# Nanobody substitutions against a DUF7768 protein

The target is a DUF7768 domain-containing protein from Bacillota.

Target sequence: MMKRVYVCAPLGGNIEENLKKVKTYTAYALRCGTAPVVPHFYAECLDDNDPKDREIGLAAGMSLLWLCDEIWTFGDTVTDGMRAELKFCKNLNIRTRHITEKEIQNVLGGKTL

Starting nanobody (VHH), numbered sequentially along its chain: DVQLVESGGGLVQAGGSLRLSCAASGFIFSDADLYWGRQAPGKGREWVSDIFEIINVKYYASSVKGRFTISRDNAKNTLYLQMNNLKPEDTALYYCVKQDALIPFKFRKVWGQGTQVTVSS

Co-folded model of the target and the binder:
Amino acid sequence: MMKRVYVCAPLGGNIEENLKKVKTYTAYALRCGTAPVVPHFYAECLDDNDPKDREIGLAAGMSLLWLCDEIWTFGDTVTDGMRAELKFCKNLNIRTRHITEKEIQNVLGGKTL
Amino acid sequence: DVQLVESGGGLVQAGGSLRLSCAASGFIFSDADLYWGRQAPGKGREWVSDIFEIINVKYYASSVKGRFTISRDNAKNTLYLQMNNLKPEDTALYYCVKQDALIPFKFRKVWGQGTQVTVSS
Repeated sequence: MMKRVYVCAPLGGNIEENLKKVKTYTAYALRCGTAPVVPHFYAECLDDNDPKDREIGLAAGMSLLWLCDEIWTFGDTVTDGMRAELKFCKNLNIRTRHITEKEIQNVLGGKTL
Repeated sequence: DVQLVESGGGLVQAGGSLRLSCAASGFIFSDADLYWGRQAPGKGREWVSDIFEIINVKYYASSVKGRFTISRDNAKNTLYLQMNNLKPEDTALYYCVKQDALIPFKFRKVWGQGTQVTVSS
């Protein structure tokens, strides 16, 4: 059965740069044979600089997190949203993994989006 | 009732080392999300380092990676920051932060008062 994997990565700050990185993380998860859940892409439909839209996106992502088999963290920084997602997973005993850049490169073979 | 008390700051020459401590009380320490931040003179607050024991991962701002080491002692209710090879740009008020989620998309932060680190050239 294909695992549903929540992609935990920065979005806030430089949204365009962070979404490019999230596309790479999503490709990694797909090539690992998982079904990635990536609510970061809601930012294409919302204005993340608007506090109301940011709350809508975060709430939608958290609602989907409950349905995931694992949470995978990516990147070198931790945002307030990521910290909350990791706490939620700790409280629900959802398996958490950190995926390094080296692991990404081993699977993607140097391809980037 | 939540208390975060930082210590270990001081004046040090460039290249020196300091170890900061954040003593915590008023909550269950092992369940808490605690991290280090700093504020340099005339600048905004900057995240410095986080530790997540469950995934055995430590995070660092790019400006301190390789020089600073975060650690956590749950028996002593204390968060640590070992700072090596200090540079004048590391001069700042260093504080620990406790983040609580009040509801899924709203966060509360409790800040310590901080400990001053001053690095002379």

Every structure and change in binding described here is predicted rather than measured.

## 1. Phe105→Arg

The starting design serves as the template, meaning the best design so far. Its CDR3 residue Phe105 rests against the target's Glu55 and Ala59. How should Phe105→Arg rank against it?

The two are level in predicted binding, so Phe105 stays. Arginine gives up both contacts and touches the target's Leu58 instead, which suggests that this position does not depend on an aromatic ring.

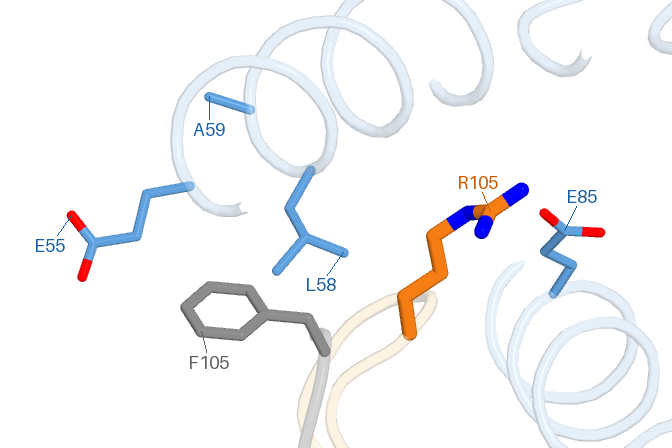
Phe105→Arg, with the old side chain in gray, the new one in orange and the target's Glu55, Leu58, Ala59 and Glu85 in blue. Throughout, dashed lines are the polar contacts of just the one model drawn; the description keeps to bonds found in a majority of the models.

## 2. Asp33→Arg

Asp33, in the binder's CDR1, lies against the target's Arg83. Would Asp33→Arg strengthen the grip?

No, the predicted grip is far weaker, and the template keeps Asp33. The variant cannot be placed reliably on the target, so its contacts are unknown. A likely cause is that a long, positive side chain replaces a short, negative one beside the positive Arg83.

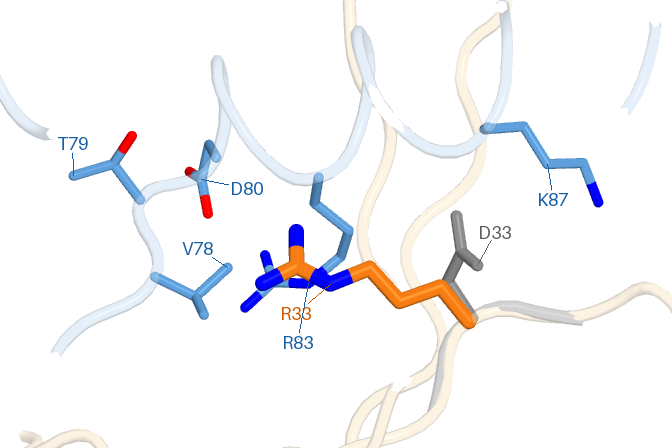
Asp33→Arg laid onto the earlier design's pose, near the target's Asp80, Arg83 and Lys87.

## 3. Ala32→Ser

Ala32 in CDR1 only grazes the target's Lys87. Does Ala32→Ser make the binder stick better?

No, computed binding stays roughly where it was, and the template is unchanged. Serine has just as little contact with Lys87, so its added hydroxyl seems to find no useful partner.

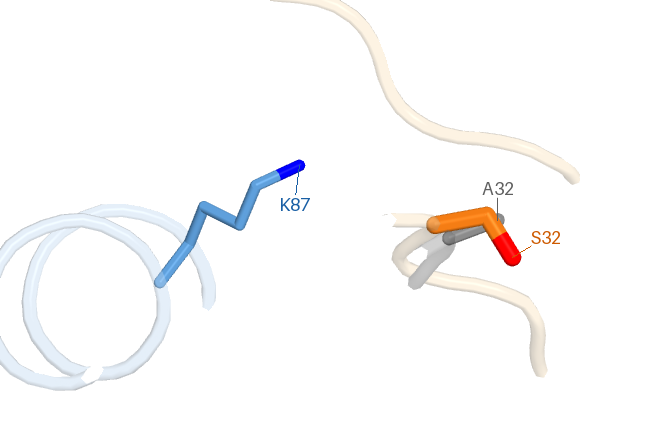
Ala32→Ser beside the target's Lys87.

## 4. Val57→Ile

Val57 in CDR2 leans on His98, in a strand of the target. Would you keep Val57→Ile or drop it?

Either choice would do, since predicted binding hardly shifts, and Val57 remains. Isoleucine meets the same histidine, and its extra carbon apparently reaches nothing new.

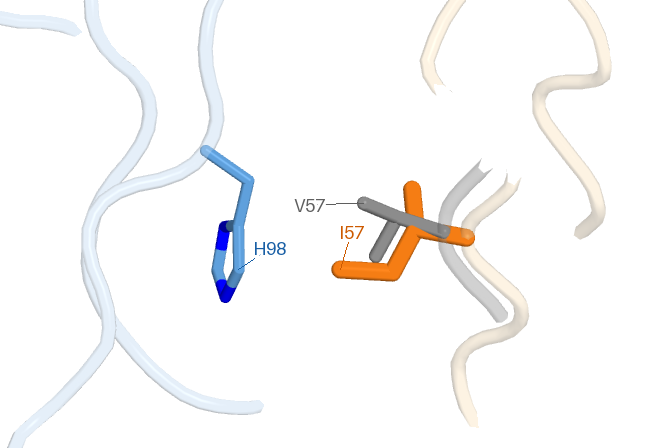
Val57→Ile next to the target's His98.

## 5. Gln99→His

Gln99 in CDR3 touches the target's Asp80 and Arg83, hydrogen bonding to Arg83 and to the backbone of Asp80. Where should Gln99→His rank against the template?

It ranks about level in predicted binding and is not carried forward. Histidine hydrogen bonds to Asp80 and still touches Arg83, though without a hydrogen bond. Elsewhere, the binder's Asp33 gains a salt bridge to Arg83, and its Ile55 reaches the target's Thr73 and His98. These gains may offset the lost bond.

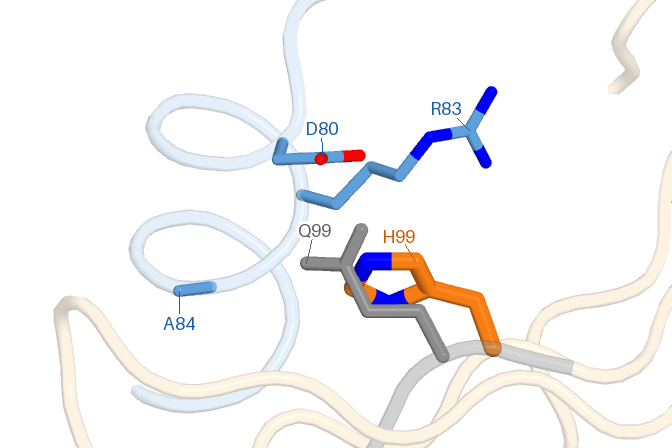
Gln99→His among the target's Asp80, Arg83 and Ala84.

## 6. Phe52→Thr

Phe52 in CDR2 covers the target's Val78, Arg83 and Leu86. Would Phe52→Thr tighten the binder's hold?

No, the modelled hold weakens, and the substitution is set aside. No dependable bound arrangement emerges. Valine, leucine and the carbon stem of arginine form a greasy patch, for which threonine is plausibly too small and too polar.

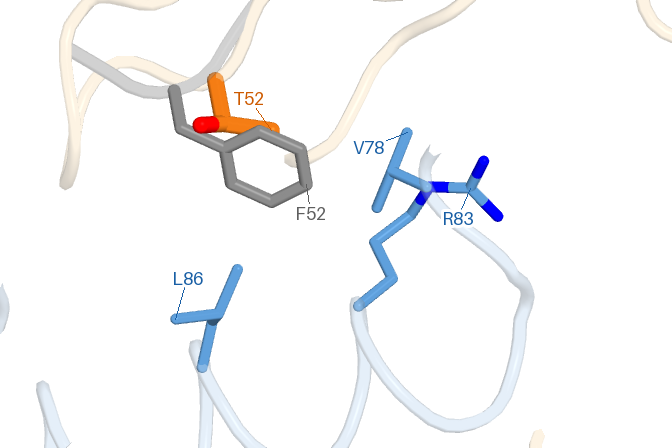
Phe52→Thr with the target's Val78, Arg83 and Leu86.

## 7. Phe107→Ile

Phe107 in CDR3 sits on a target helix at Asp80, Gly81 and Ala84. Does Phe107→Ile help the binder stick?

Yes, predicted binding improves, and this variant becomes the template. Isoleucine keeps the contacts with Asp80 and Ala84 but leaves Gly81. The contacts alone do not explain the gain, though a more compact hydrophobic side chain may settle more easily against the helix.

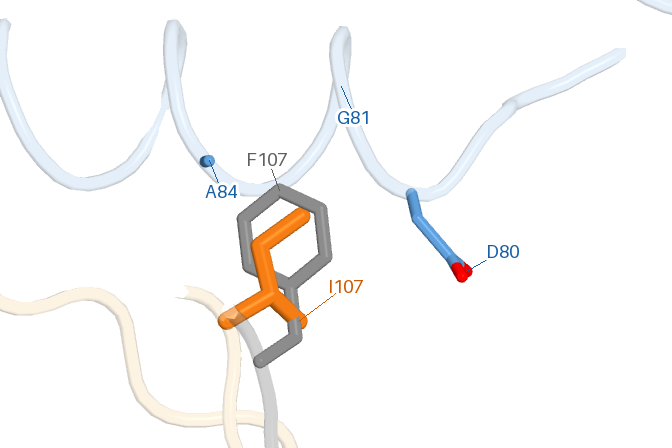
Phe107→Ile beside the target's Asp80, Gly81 and Ala84.

## 8. Tyr35→Gln

Tyr35 in CDR1 presses against the target's Arg83. Is Tyr35→Gln one to keep or to drop?

Drop it, because predicted binding suffers badly and the variant has no trustworthy placement on the target. An aromatic ring offers arginine a broad, electron-rich surface, which a flexible glutamine probably cannot replace.

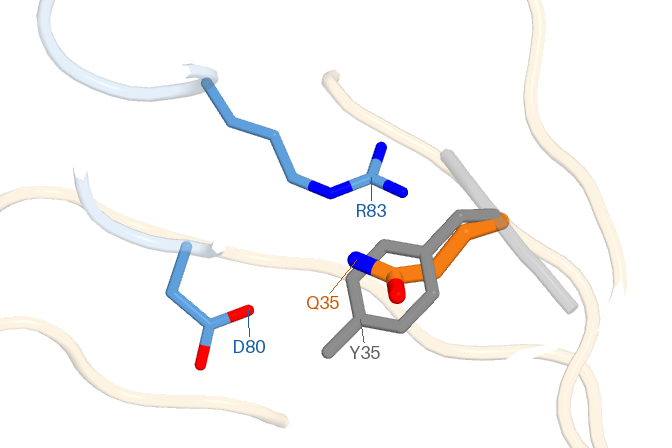
Tyr35→Gln near the target's Asp80 and Arg83.

## 9. Asp50→Gln

Asp50 in CDR2 forms a salt bridge with the target's Arg83. How should Asp50→Gln compare with the template?

It falls far below in predicted binding, so Asp50 stays. The modelled complex is too uncertain to show new contacts. Glutamine both removes the charge and lengthens the side chain, so crowding could be responsible, and this step alone cannot pin the loss on the salt bridge.

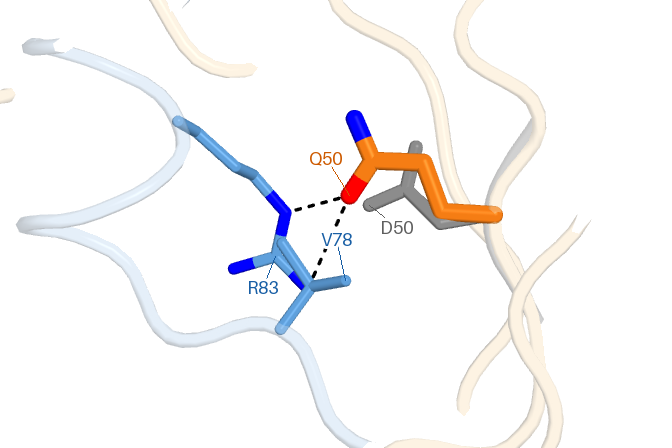
Asp50→Gln with the target's Val78 and Arg83.

## 10. Tyr59→Ile

Tyr59 in CDR2 lies along a target loop at Asp76, Thr77 and Val78. Would Tyr59→Ile give a firmer grip?

No, the expected grip is much weaker, and tyrosine is retained. How the variant would sit on the target is unresolved. A shorter, branched side chain presumably cannot span the loop as the flat ring does.

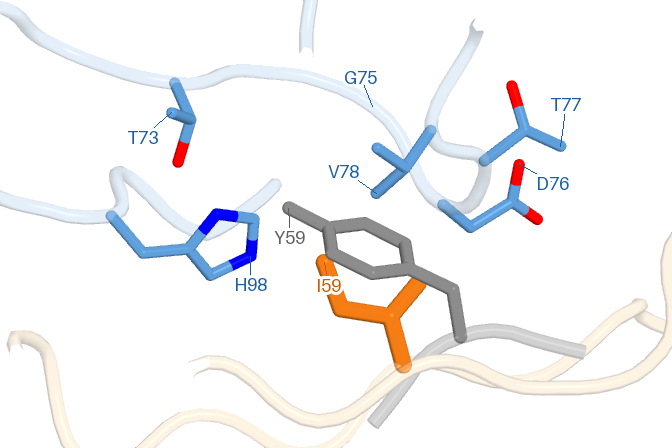
Tyr59→Ile by the target's Asp76, Thr77 and Val78, with Thr73 and His98 also shown.

## 11. Ala101→Leu

Ala101 in CDR3 touches only Ala84 on the target. Does Ala101→Leu make the binder stick better?

Yes, computed binding improves, and Leu101 joins Ile107 in the template. Leucine holds on to Ala84 and extends to the target's Met62, Lys87 and Phe88, while the binder's Phe105 also gains contact with Phe88. The larger side chain seems to fill a mostly hydrophobic space between target helices that alanine leaves open.

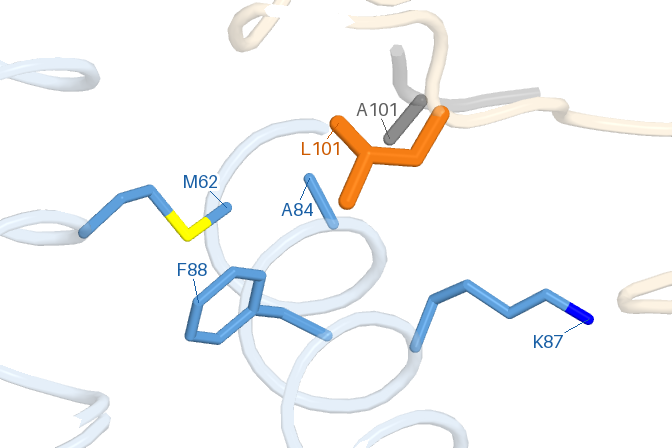
Ala101→Leu among the target's Met62, Ala84, Lys87 and Phe88.

## 12. Asp33→Trp

In this template, Asp33 of CDR1 still rests on the target's Arg83. Would you keep Asp33→Trp or drop it?

Drop it, as predicted binding worsens. Tryptophan touches the target's Arg83 and Leu86, and the binder's Ile54 picks up target Lys90. However, the binder's Phe52, Ile55 and Leu101 lose their respective contacts with the target's Arg83, Arg97 and Met62. The bulky ring may displace its neighbours, and it also removes a negative charge near Arg83.

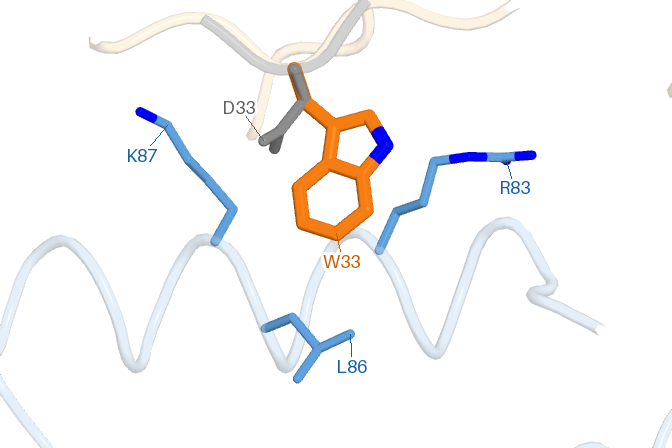
Asp33→Trp beside the target's Arg83, Leu86 and Lys87.

## 13. Ile55→Thr

Ile55 in CDR2 lies against a target strand at Thr96 and Arg97. Where does Ile55→Thr belong relative to the template?

It is about level in modelled binding, and Ile55 stays. Threonine keeps Thr96 and trades Arg97 for the target's His98, while the binder's Ile54 also comes to touch Thr96. Both side chains branch close to the backbone, which may let them serve similarly here.

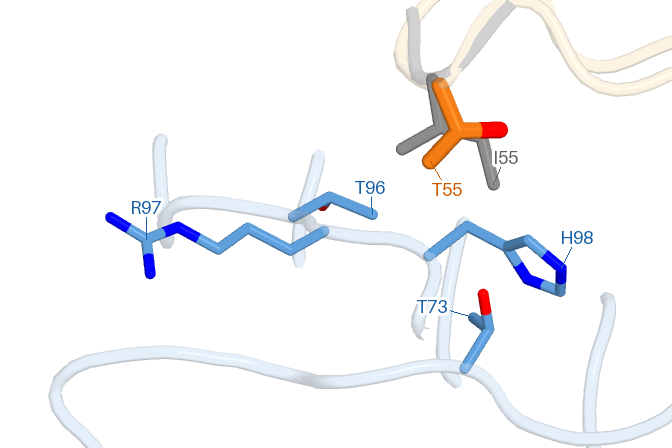
Ile55→Thr with the target's Thr73, Thr96, Arg97 and His98.

## 14. Phe52→Ile

The ring of Phe52 in CDR2 still contacts the target's Val78, Arg83 and Leu86. Would Phe52→Ile strengthen the grip?

Yes, the predicted grip is stronger, and Ile52 enters the template. Isoleucine itself only brushes those residues. Around it, the binder's Ile54 gains the target's Lys90 and Thr96, its Ile55 gains target Thr73, and its Lys109 no longer sits near the like charge of Arg83. A side chain that is smaller than phenylalanine but, unlike threonine, fully hydrophobic may let the rest of CDR2 draw closer.

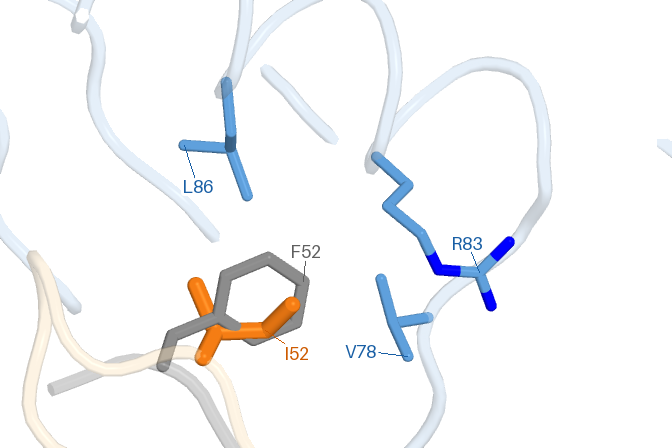
Phe52→Ile near the target's Val78, Arg83 and Leu86.

## 15. Asp50→Ser

Asp50 in CDR2 now touches the target's Val78 as well as forming its salt bridge with Arg83. Does Asp50→Ser improve the binder's hold?

No, computed binding is about the same, and the template keeps Asp50. Serine scarcely reaches either residue, but the binder's Asp33 takes up a salt bridge to Arg83, which may compensate. The binder's Gln99 also stops packing against Arg83, and its positive Lys109 is again close to that arginine. Since serine is tolerated, glutamine's trouble in the earlier template probably involves its length.

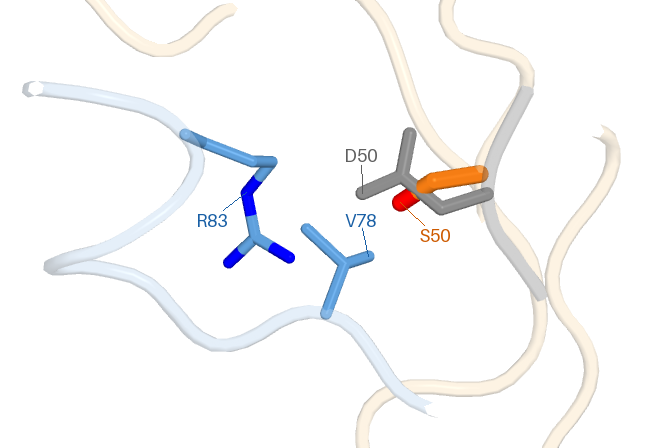
Asp50→Ser beside the target's Val78 and Arg83.

## 16. Leu101→Asp

Leu101 in CDR3 nestles among the target's Met62, Ala84, Lys87 and Phe88. Should Leu101→Asp be kept or dropped?

It is dropped, because predicted binding declines. Aspartate reaches only Ala84, and the binder's Asp33 loses contact with target Arg83. Even with Lys87 nearby, a short, charged side chain appears ill suited to this largely hydrophobic site.

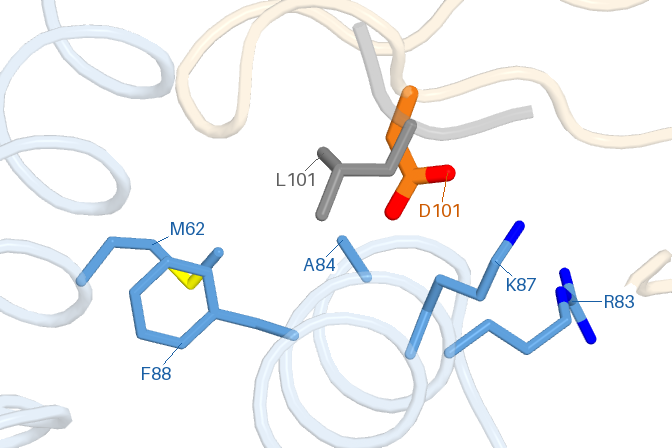
Leu101→Asp with the target's Met62, Ala84, Lys87 and Phe88.

## 17. Tyr59→His

Tyr59 in CDR2 continues to cover the target's Asp76, Thr77 and Val78. How should Tyr59→His rank against the template?

It ranks below in predicted binding, so tyrosine stays. Histidine touches Asp76 and Val78 and adds a hydrogen bond to the Asp76 backbone, but it loses Thr77. The binder's Ile54 and Ile55 also part from the target's Lys90 and Thr73, respectively. Together with the isoleucine result, this suggests that broad coverage of the loop matters more than an added hydrogen bond.

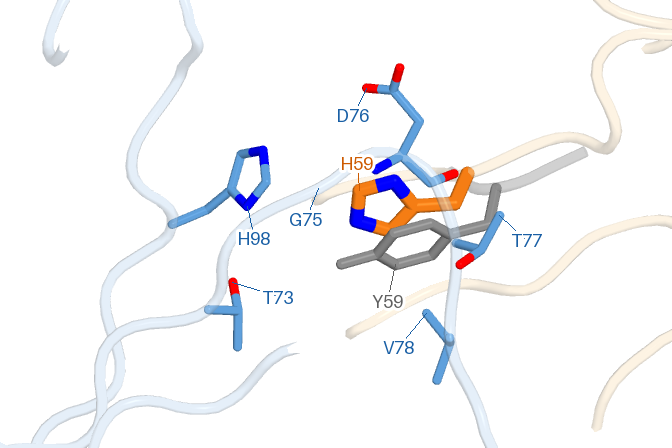
Tyr59→His near the target's Thr73, Asp76, Thr77, Val78 and His98.

## 18. Gln99→Phe

Gln99 in CDR3 lies against the target's Arg83 and hydrogen bonds to it and to the Asp80 backbone. Would Gln99→Phe tighten the grip?

No, the modelled grip weakens, and Gln99 remains. Phenylalanine contacts the target's Asp80, Arg83 and Ala84, but its ring cannot make those hydrogen bonds. CDR1 contacts shift too: Asp31 replaces Ser30 in a backbone hydrogen bond to target Lys90, and Asp33 leaves Arg83 for a salt bridge with target Lys87. Given that histidine is tolerated, the missing polar group is the likely cost.

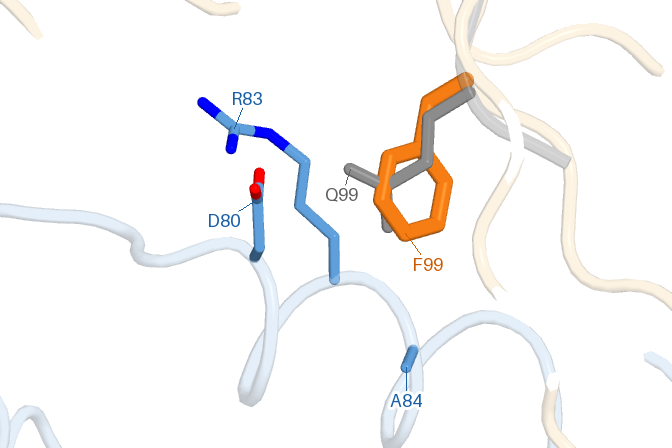
Gln99→Phe among the target's Asp80, Arg83 and Ala84.

## 19. Gln99→Glu

The neutral amide of Gln99 in CDR3 links the target's Asp80 backbone and Arg83 through hydrogen bonds. Does Gln99→Glu make the binder stick better?

No, predicted binding is far worse, and the template stands. Glutamate touches Arg83 and forms a salt bridge with it, but brings a negative charge close to Asp80 and can no longer donate a hydrogen bond to that backbone. The binder's Asp33, Leu101 and Phe105 also lose the target's Arg83, Ala84 and Ala59, respectively. Repulsion and the lost donor probably outweigh the new salt bridge.

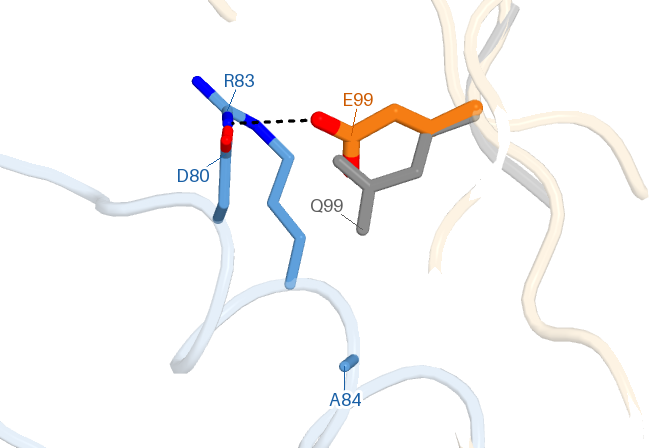
Gln99→Glu beside the target's Asp80, Arg83 and Ala84.

## What this target wants from a binder

The best design carries Phe107→Ile, Ala101→Leu and Phe52→Ile. It ranks far above the start in predicted binding, and its interface is modelled with confidence.

Final sequence: DVQLVESGGGLVQAGGSLRLSCAASGFIFSDADLYWGRQAPGKGREWVSDIIEIINVKYYASSVKGRFTISRDNAKNTLYLQMNNLKPEDTALYYCVKQDLLIPFKIRKVWGQGTQVTVSS

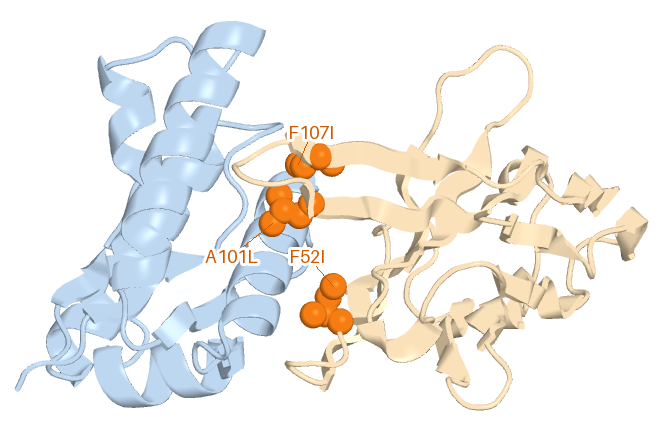
The whole final complex, with the target in pale blue, the binder in pale orange and the side chains that differ from the start as orange spheres.

The predictions favor a binder that surrounds the target's Arg83 while respecting the negative Asp80 nearby. On the binder, that means an aromatic Tyr35, a small acidic Asp33, a short aspartate or serine at position 50, and a hydrogen bond donor such as glutamine or histidine at 99. In the final model, the binder's Lys109 also pairs with Asp80, and its Ser30 and Asp31 make backbone hydrogen bonds to the target's Lys90 and Lys87, though no step substitutes these residues.

Around this polar centre, the predictions favor hydrophobic side chains of moderate size. Leucine at binder position 101 reaches the target's Met62 and Phe88, and isoleucine outranks phenylalanine at both 52 and 107. The target loop from Asp76 to Val78 is best served by the binder's Tyr59. Binder positions 32, 55, 57 and 105 each accept the one alternative tried, with no clear gain.

The computed results argue against arginine or tryptophan at binder position 33, glutamine at 35 or 50, threonine at 52, smaller side chains at 59, phenylalanine or glutamate at 99, and aspartate at 101. A new salt bridge or hydrogen bond does not by itself improve predicted binding, so each is best weighed against the packing it costs and the charges beside it.